Engineer: How does a helical minibinder grip a surface that mixes greasy patches with charged side chains and exposed backbone? The target is an ATP-dependent DNA ligase family domain from Mesorhizobium.

Target sequence: MAERLAFIPPMTPKLAAMPPLGDGWIHEVKLDGYRAQVVINGPNDIQVFTKSGADWSPNFAGIVEAARGLEVENAIIDGEAVIVNAAGLPDFNAMQRMVRKDPYAAVLGAFDIMHLNGHDLRDIGCKARREMLFSIIKPNSRIQFSEALPGDAKSIFYLVEQAGLEGVVSKRIDSRYHGGPSSNWVKAKCWKRRPRPQR

Starting binder: MTKEEFVEEFLKKYKETREEFKKNMKKLAELISKYDDDDFFDDDGDDSSSEILSKIFSLLLRLYKYYGAYIFFFVIIYFR

Predicted complex (target, then binder):
């Protein structure tokens, strides 16, 4: 019988002034919410952990419900729990206010998968992990795929800044997943938008 | 079954779904780029610009069923 999956220390990006250039990188919106890790050990054993490993499953009951709908035996999914405002932008103030009041308010912007159906995927390249994650995502779910933005790094960063978003996270497309800081994930915060603490 | 065999078989099984999604995202990016490159702000819009907008909205509706609010990130980022 396979051992029960547990929280994995998350990979964290290193800060840079600008997104890295070149074809070896993908670029995603830096979502402004709480880092969340969904650990699925079966339909009745689903937990959602914060960045530090605290079990916040009751605060994210909507994400737990969405995870129960995934057709997987077991999995570990990495993402950012966010609330979007009427303009469609992540709203961190709403997230802080509502996380204790409405456990169905947040959606998970899922961007990585570290385990699937008994297999540890951390030594598989970022592109393949993301393609596998995309393949299990259901339409109209609180678990949504955080797709890479089209275009070059400079144009993406400019447009993200003009949209009033927090920034960009860039990931080396063939990189492996390892807990802790990695130069294979780079965050660039939009200068005109002040940084907010991340949990 | 080895992890490598699992990954290869899994990705092969869902290859068409992923390629269709990638094709649609690439098409969306191309339509957005054409919309920006029409010198839209220097000249009056024409039927070509209206056709491009119509194609963008049709593609967004098709994609919305799968991605919810994240489709609107693309609209905000590229049409702001």

Analyst: It has to cover the nonpolar groups without burying polar ones unpartnered. The binder's first helix lies along the target helix carrying Met132, and its third meets a hydrophobic patch around the target's Leu31 and Leu159. Every structure and outcome here comes from modelling, with no experimental measurement behind it.

Engineer: What happens on mutating the binder's phenylalanine 6 to alanine?

Analyst: Predicted binding is reduced. Phe6, in the first helix, rests against the target's Leu116, Asn117, His119 and Met132, a span a methyl group probably cannot cover. The variant has no reliable pose, so its contacts are unknown.

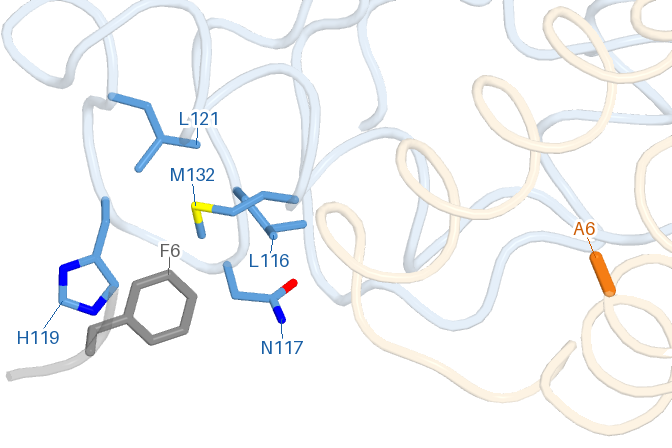
Phenylalanine 6 to alanine, overlaid on the parent's pose near the target's Leu116, His119 and Met132, with the old side chain gray, the new orange and target residues blue. These views use one predicted model apiece and draw its polar contacts as dashes; some don't hold up in repeat predictions, and the text doesn't count them.

Engineer: And alanine 69 to phenylalanine, in the third helix?

Analyst: Predicted binding is essentially unchanged. Ala69 touches the target's Val84, while the ring also reaches Leu31, Val82, Val107 and Gln144. The added contact brings no evident benefit, so alanine stays.

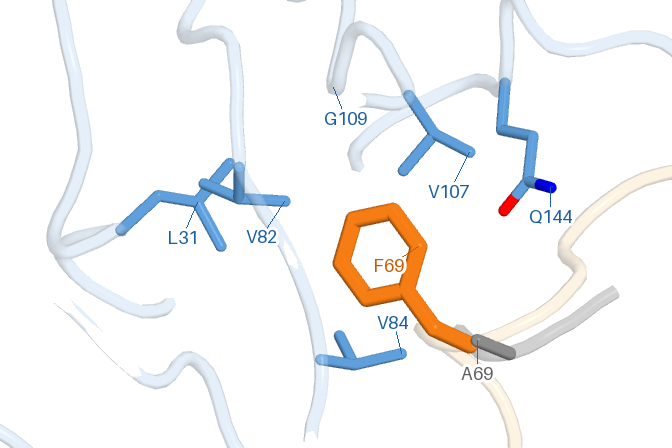
Alanine 69 to phenylalanine beside the target's Leu31, Val82, Val84 and Val107.

Engineer: Next door, tyrosine 70 to phenylalanine?

Analyst: That is predicted to boost binding. Tyr70 only grazes the target's Gln144 and Phe145, whereas Phe70 settles against Leu31, Val82 and Gly109. Shedding the hydroxyl probably lets the ring enter a nonpolar hollow without stripping water from a polar group. This becomes the parent sequence.

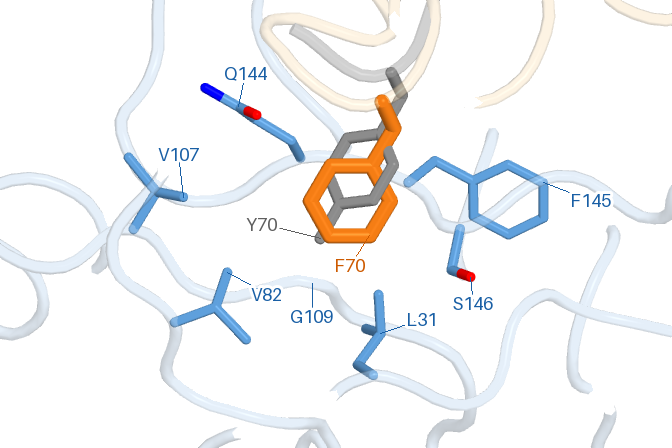
Tyrosine 70 to phenylalanine among the target's Leu31, Val82, Gly109 and Gln144.

Engineer: What about threonine 17 to lysine with arginine 80 to lysine?

Analyst: The pair gives a predicted gain, and both are kept. Thr17, in the first helix, has no lasting contact, but Lys17 hydrogen-bonds to the target backbone at Phe134, Ser135 and Ile137. Its amine plausibly suits the carbonyls exposed where that helix ends. At the binder's tail, Lys80 bonds to the backbone of the target's Gln162, which Arg80 only brushes in the parent. The binder's Arg18 loses its salt bridges, and neither mutation can be credited alone.

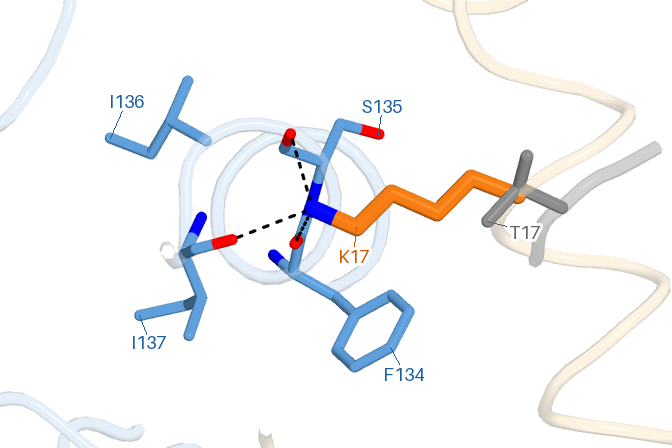
Threonine 17 to lysine beside the target's Phe134, Ser135 and Ile137.

Engineer: Then lysine 3 to leucine, with lysine 80 to arginine?

Analyst: Predicted binding holds about level, and the parent sequence stands. Leu3, early in the first helix, still touches the target's Ile124 but gives up the lysine's salt bridge to Asp123 and hydrogen bond to the Asp120 backbone. Arg80 loses the bond to the target's Gln162. These peripheral links may be worth little because water competes for them.

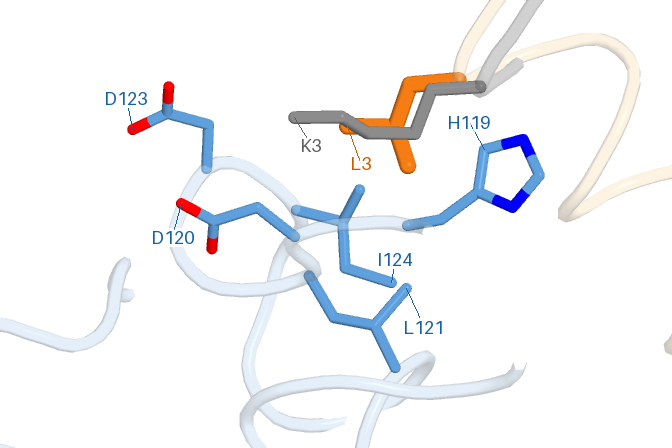
Lysine 3 to leucine near the target's Asp120, Asp123 and Ile124.

Engineer: How does phenylalanine 21 to arginine fare?

Analyst: The modelled interface improves, making this the parent sequence. Phe21, in the first helix, touches only the target's Phe134. Arg21 keeps that contact, adds Phe145 and forms a salt bridge with Glu147. Its long stem and charged tip seem to suit aromatics bordered by an acid, despite the target's like-charged Arg130 nearby.

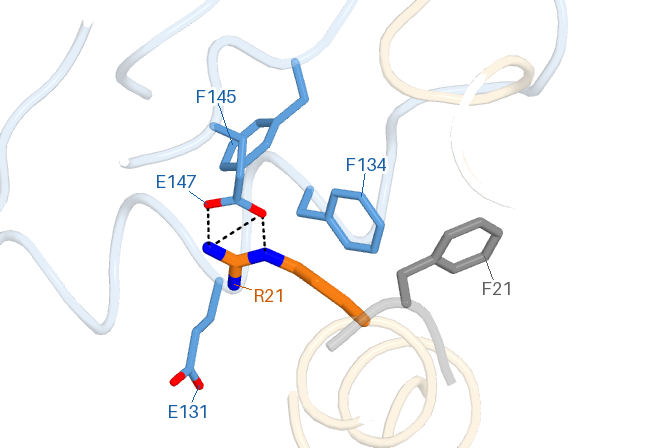
Phenylalanine 21 to arginine with the target's Phe134, Phe145 and Glu147.

Engineer: Leucine 11 to lysine and tyrosine 14 to lysine, on the same helix?

Analyst: Together they bring a large predicted loss. Leu11 lies against the target's Glu131 and Met132, and Tyr14 against Ser135. Lys11 finds no stable partner, Lys14 hardly reaches the serine, and the binder shifts. Flexible, charged chains probably replace this close packing poorly, though either could be mainly responsible.

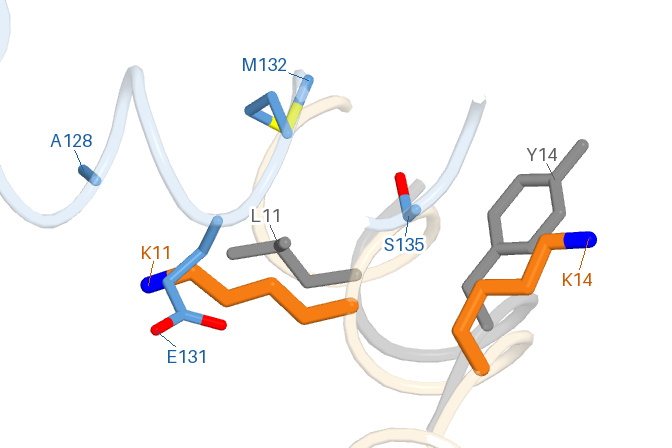
Leucine 11 to lysine and tyrosine 14 to lysine facing the target's Glu131, Met132 and Ser135.

Engineer: What of phenylalanine 10 to tyrosine, glycine 68 to histidine, isoleucine 76 to leucine and isoleucine 77 to tyrosine, all at once?

Analyst: The modelled interface deteriorates sharply. Tyr10, in the first helix, keeps the phenylalanine's contacts with the target's Leu116, Met132, Ser135 and Ile136, and loop residue 68 remains marginal. In the third helix, residue 76 trades the target's Leu89 and Ala163 for Gly88. Residue 77 leaves the target's Leu149, Leu159, Val160 and Leu165, meeting only Ala163, and the pose moves. Losing that aliphatic fit is a plausible cause, but it is not isolated.

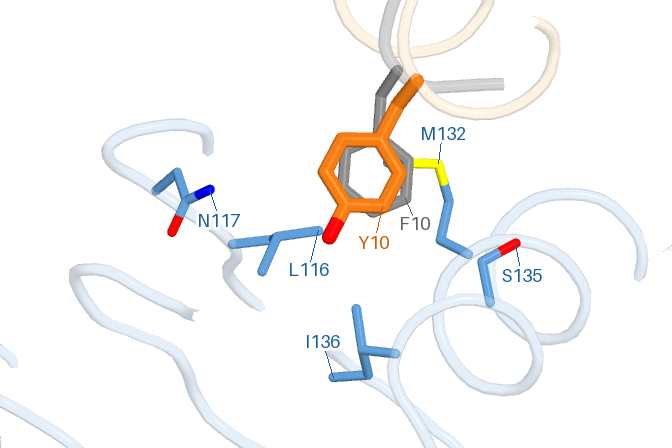
Phenylalanine 10 to tyrosine beside the target's Leu116, Met132, Ser135 and Ile136.

Engineer: And phenylalanine 10 to valine with tyrosine 67 to histidine?

Analyst: That variant underperforms in silico. Val10 retains only the target's Met132. In the second helix, Tyr67 touches the target's Phe134 and Phe145 and hydrogen-bonds to Glu147, while His67 keeps just Phe134. The binder shifts, perhaps because the shorter side chains leave gaps.

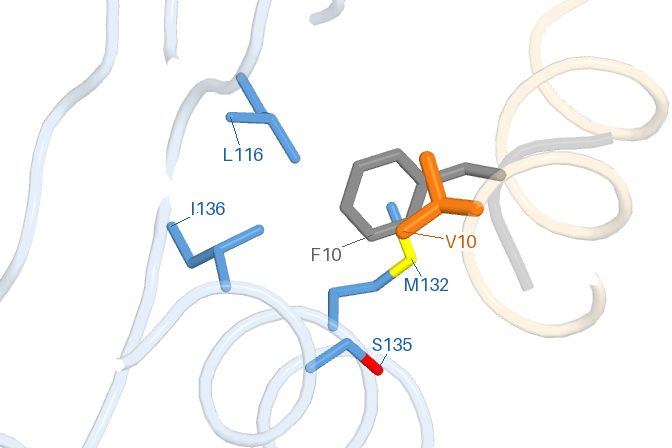
Phenylalanine 10 to valine near the target's Leu116, Met132 and Ile136.

Engineer: Phenylalanine 73 to isoleucine?

Analyst: There is no appreciable predicted change. This third-helix residue keeps the target's Val29 and Pro90 while releasing Leu31 and Leu89. A smaller hydrophobe apparently suffices in this setting, but it is not carried forward.

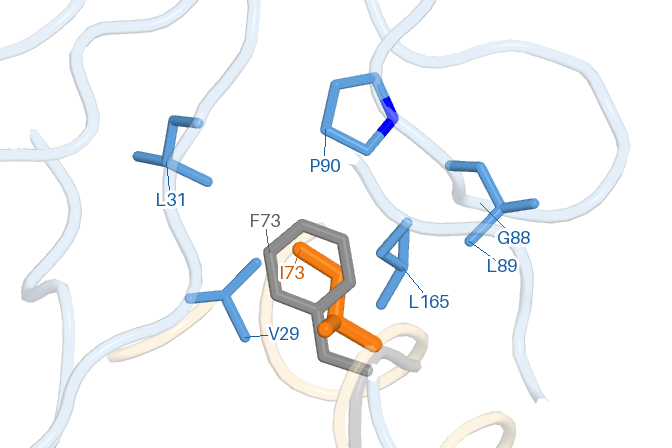
Phenylalanine 73 to isoleucine among the target's Val29, Leu31, Leu89 and Pro90.

Engineer: What about phenylalanine 10 to isoleucine, arginine 18 to isoleucine, lysine 65 to glutamate and lysine 80 to arginine?

Analyst: The combination outperforms in silico and becomes the parent sequence. Ile10 touches only the target's Met132, and Ile18 gives up a salt bridge to the target's Glu131, which the binder's Lys22 now takes. Glu65, in the second helix, preserves the contact with the target's Pro139 and the backbone bond to Asn140. Arg80 loses an already faint contact. These contacts do not explain the gain. Valine at position 10 also retains only Met132, so that trimming alone is unlikely to explain the earlier loss.

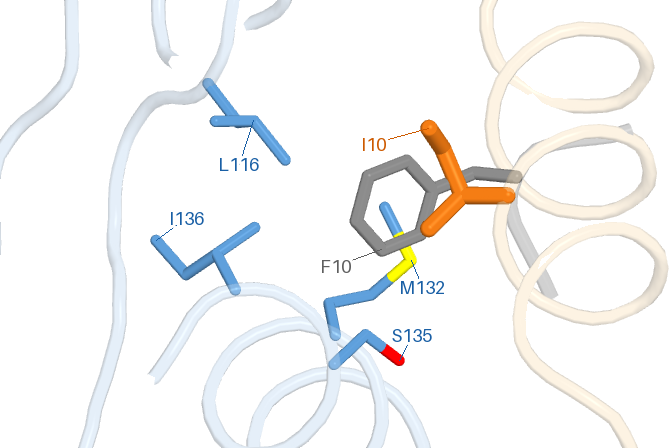
Phenylalanine 10 to isoleucine near the target's Leu116, Met132 and Ile136.

Engineer: Methionine 25 to phenylalanine with alanine 69 to valine?

Analyst: Predicted binding is greatly reduced. Phe25, in the first helix, keeps the target's Glu147 and Pro150 and adds Ala148. Val69 keeps the backbone bond to the target's Gln144 and adds Val84, so lost contact is not the explanation. Valine's branching may strain the helix, or the ring at 25 may fit awkwardly. Bulk alone at 69 seems unlikely, since phenylalanine is tolerated there.

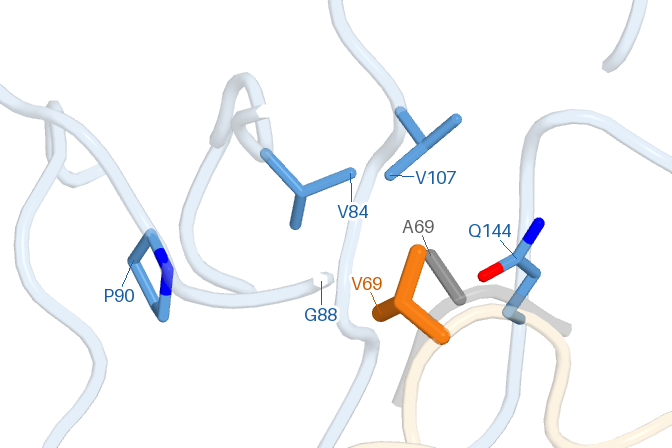
Alanine 69 to valine beside the target's Val84, Val107 and Gln144.

Engineer: Threonine 2 to serine, together with phenylalanine 73 to isoleucine?

Analyst: This pair is predicted to diminish binding. Residue 2, at the binder's start, skims the target's His119 either way. In this parent, Phe73 reaches the target's Val29, Leu31, Pro90, Phe92 and Leu165, and isoleucine retains only Val29 and Pro90. The ring may matter more here than in the earlier parent, although the serine could contribute.

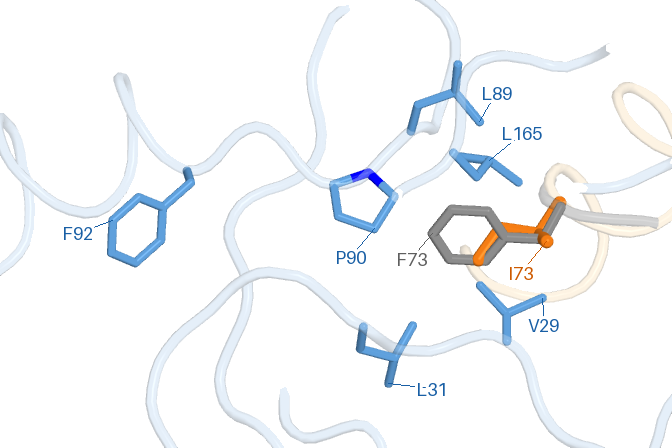
Phenylalanine 73 to isoleucine among the target's Val29, Leu31, Phe92 and Leu165.

Engineer: Lysine 26 to leucine, in the first helix?

Analyst: The result is a predicted loss. Neither side chain holds a contact with the target, so the interface offers no clear explanation. Lysine may serve the binder's own fold or charge balance better.

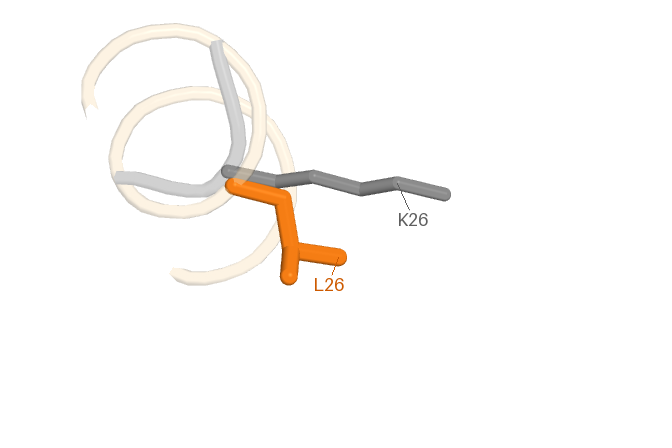
Lysine 26 to leucine, with no target residue close enough to draw.

Engineer: And isoleucine 10 to serine with tyrosine 67 to arginine?

Analyst: The variant underperforms badly in silico. Ser10 still touches the target's Met132, but Arg67 loses the tyrosine's hold on the target's Phe145 and Glu147. The pose shifts, and the binder's Glu65 and Tyr66 lose their backbone bonds. Tyr67 may brace that segment, though a polar residue at 10 could also be costly.

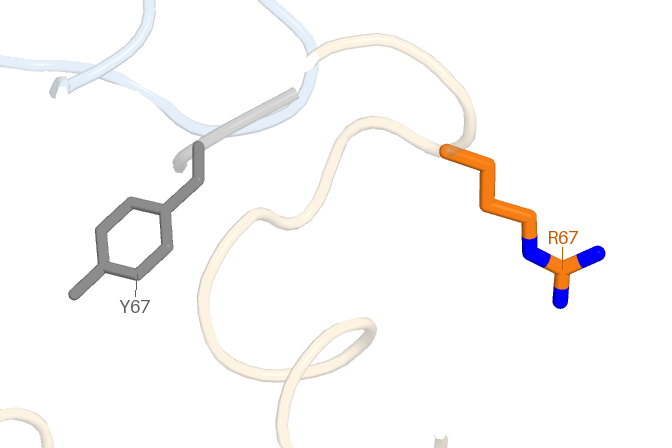
Tyrosine 67 to arginine, with the old binder overlaid on the new pose and no target residue close enough to draw.

Engineer: Which design comes out best overall?

Analyst: The one carrying Ile10, Lys17, Ile18, Arg21, Glu65 and Phe70, with residue 80 back at arginine. Its predicted binding far exceeds the starting binder's, and its interface is modelled with confidence.

Final binder: MTKEEFVEEILKKYKEKIEERKKNMKKLAELISKYDDDDFFDDDGDDSSSEILSKIFSLLLRLYEYYGAFIFFFVIIYFR

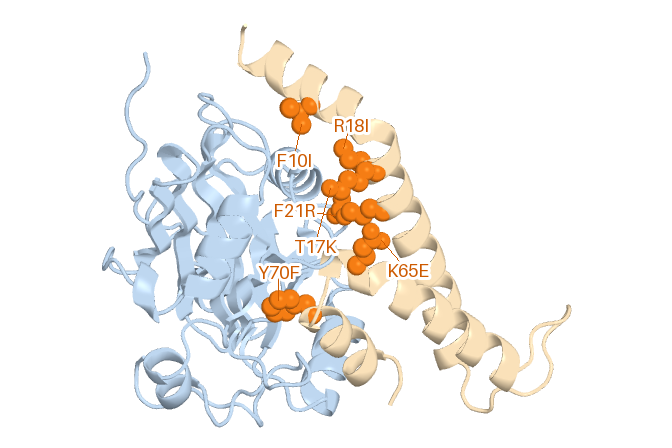
The final complex, with the target pale blue, the binder pale orange and side chains that differ from the start as orange spheres.

Engineer: So what does this target want from a binder?

Analyst: The predictions favor two nonpolar anchors with polar links between them. The binder's Phe6 covers the target's Leu116 and Met132, while Phe70, without a hydroxyl, fills the hollow at Leu31 and Val82. Between them, the binder's Arg21 pairs with the target's Glu147 while lying against its aromatics. Those three positions have support from single mutations.

Less direct evidence favors the binder's Lys17 for backbone hydrogen bonds, Tyr67 for a ring and a hydroxyl, Tyr14 for packing, and hydrophobes at 10, 11, 73, 76 and 77. The predictions argue against shrinking Phe6, putting lysines at 11 and 14 together, or swapping Lys26 for leucine. They also give no reason to add bulk at 25 and 69 merely to gain contact.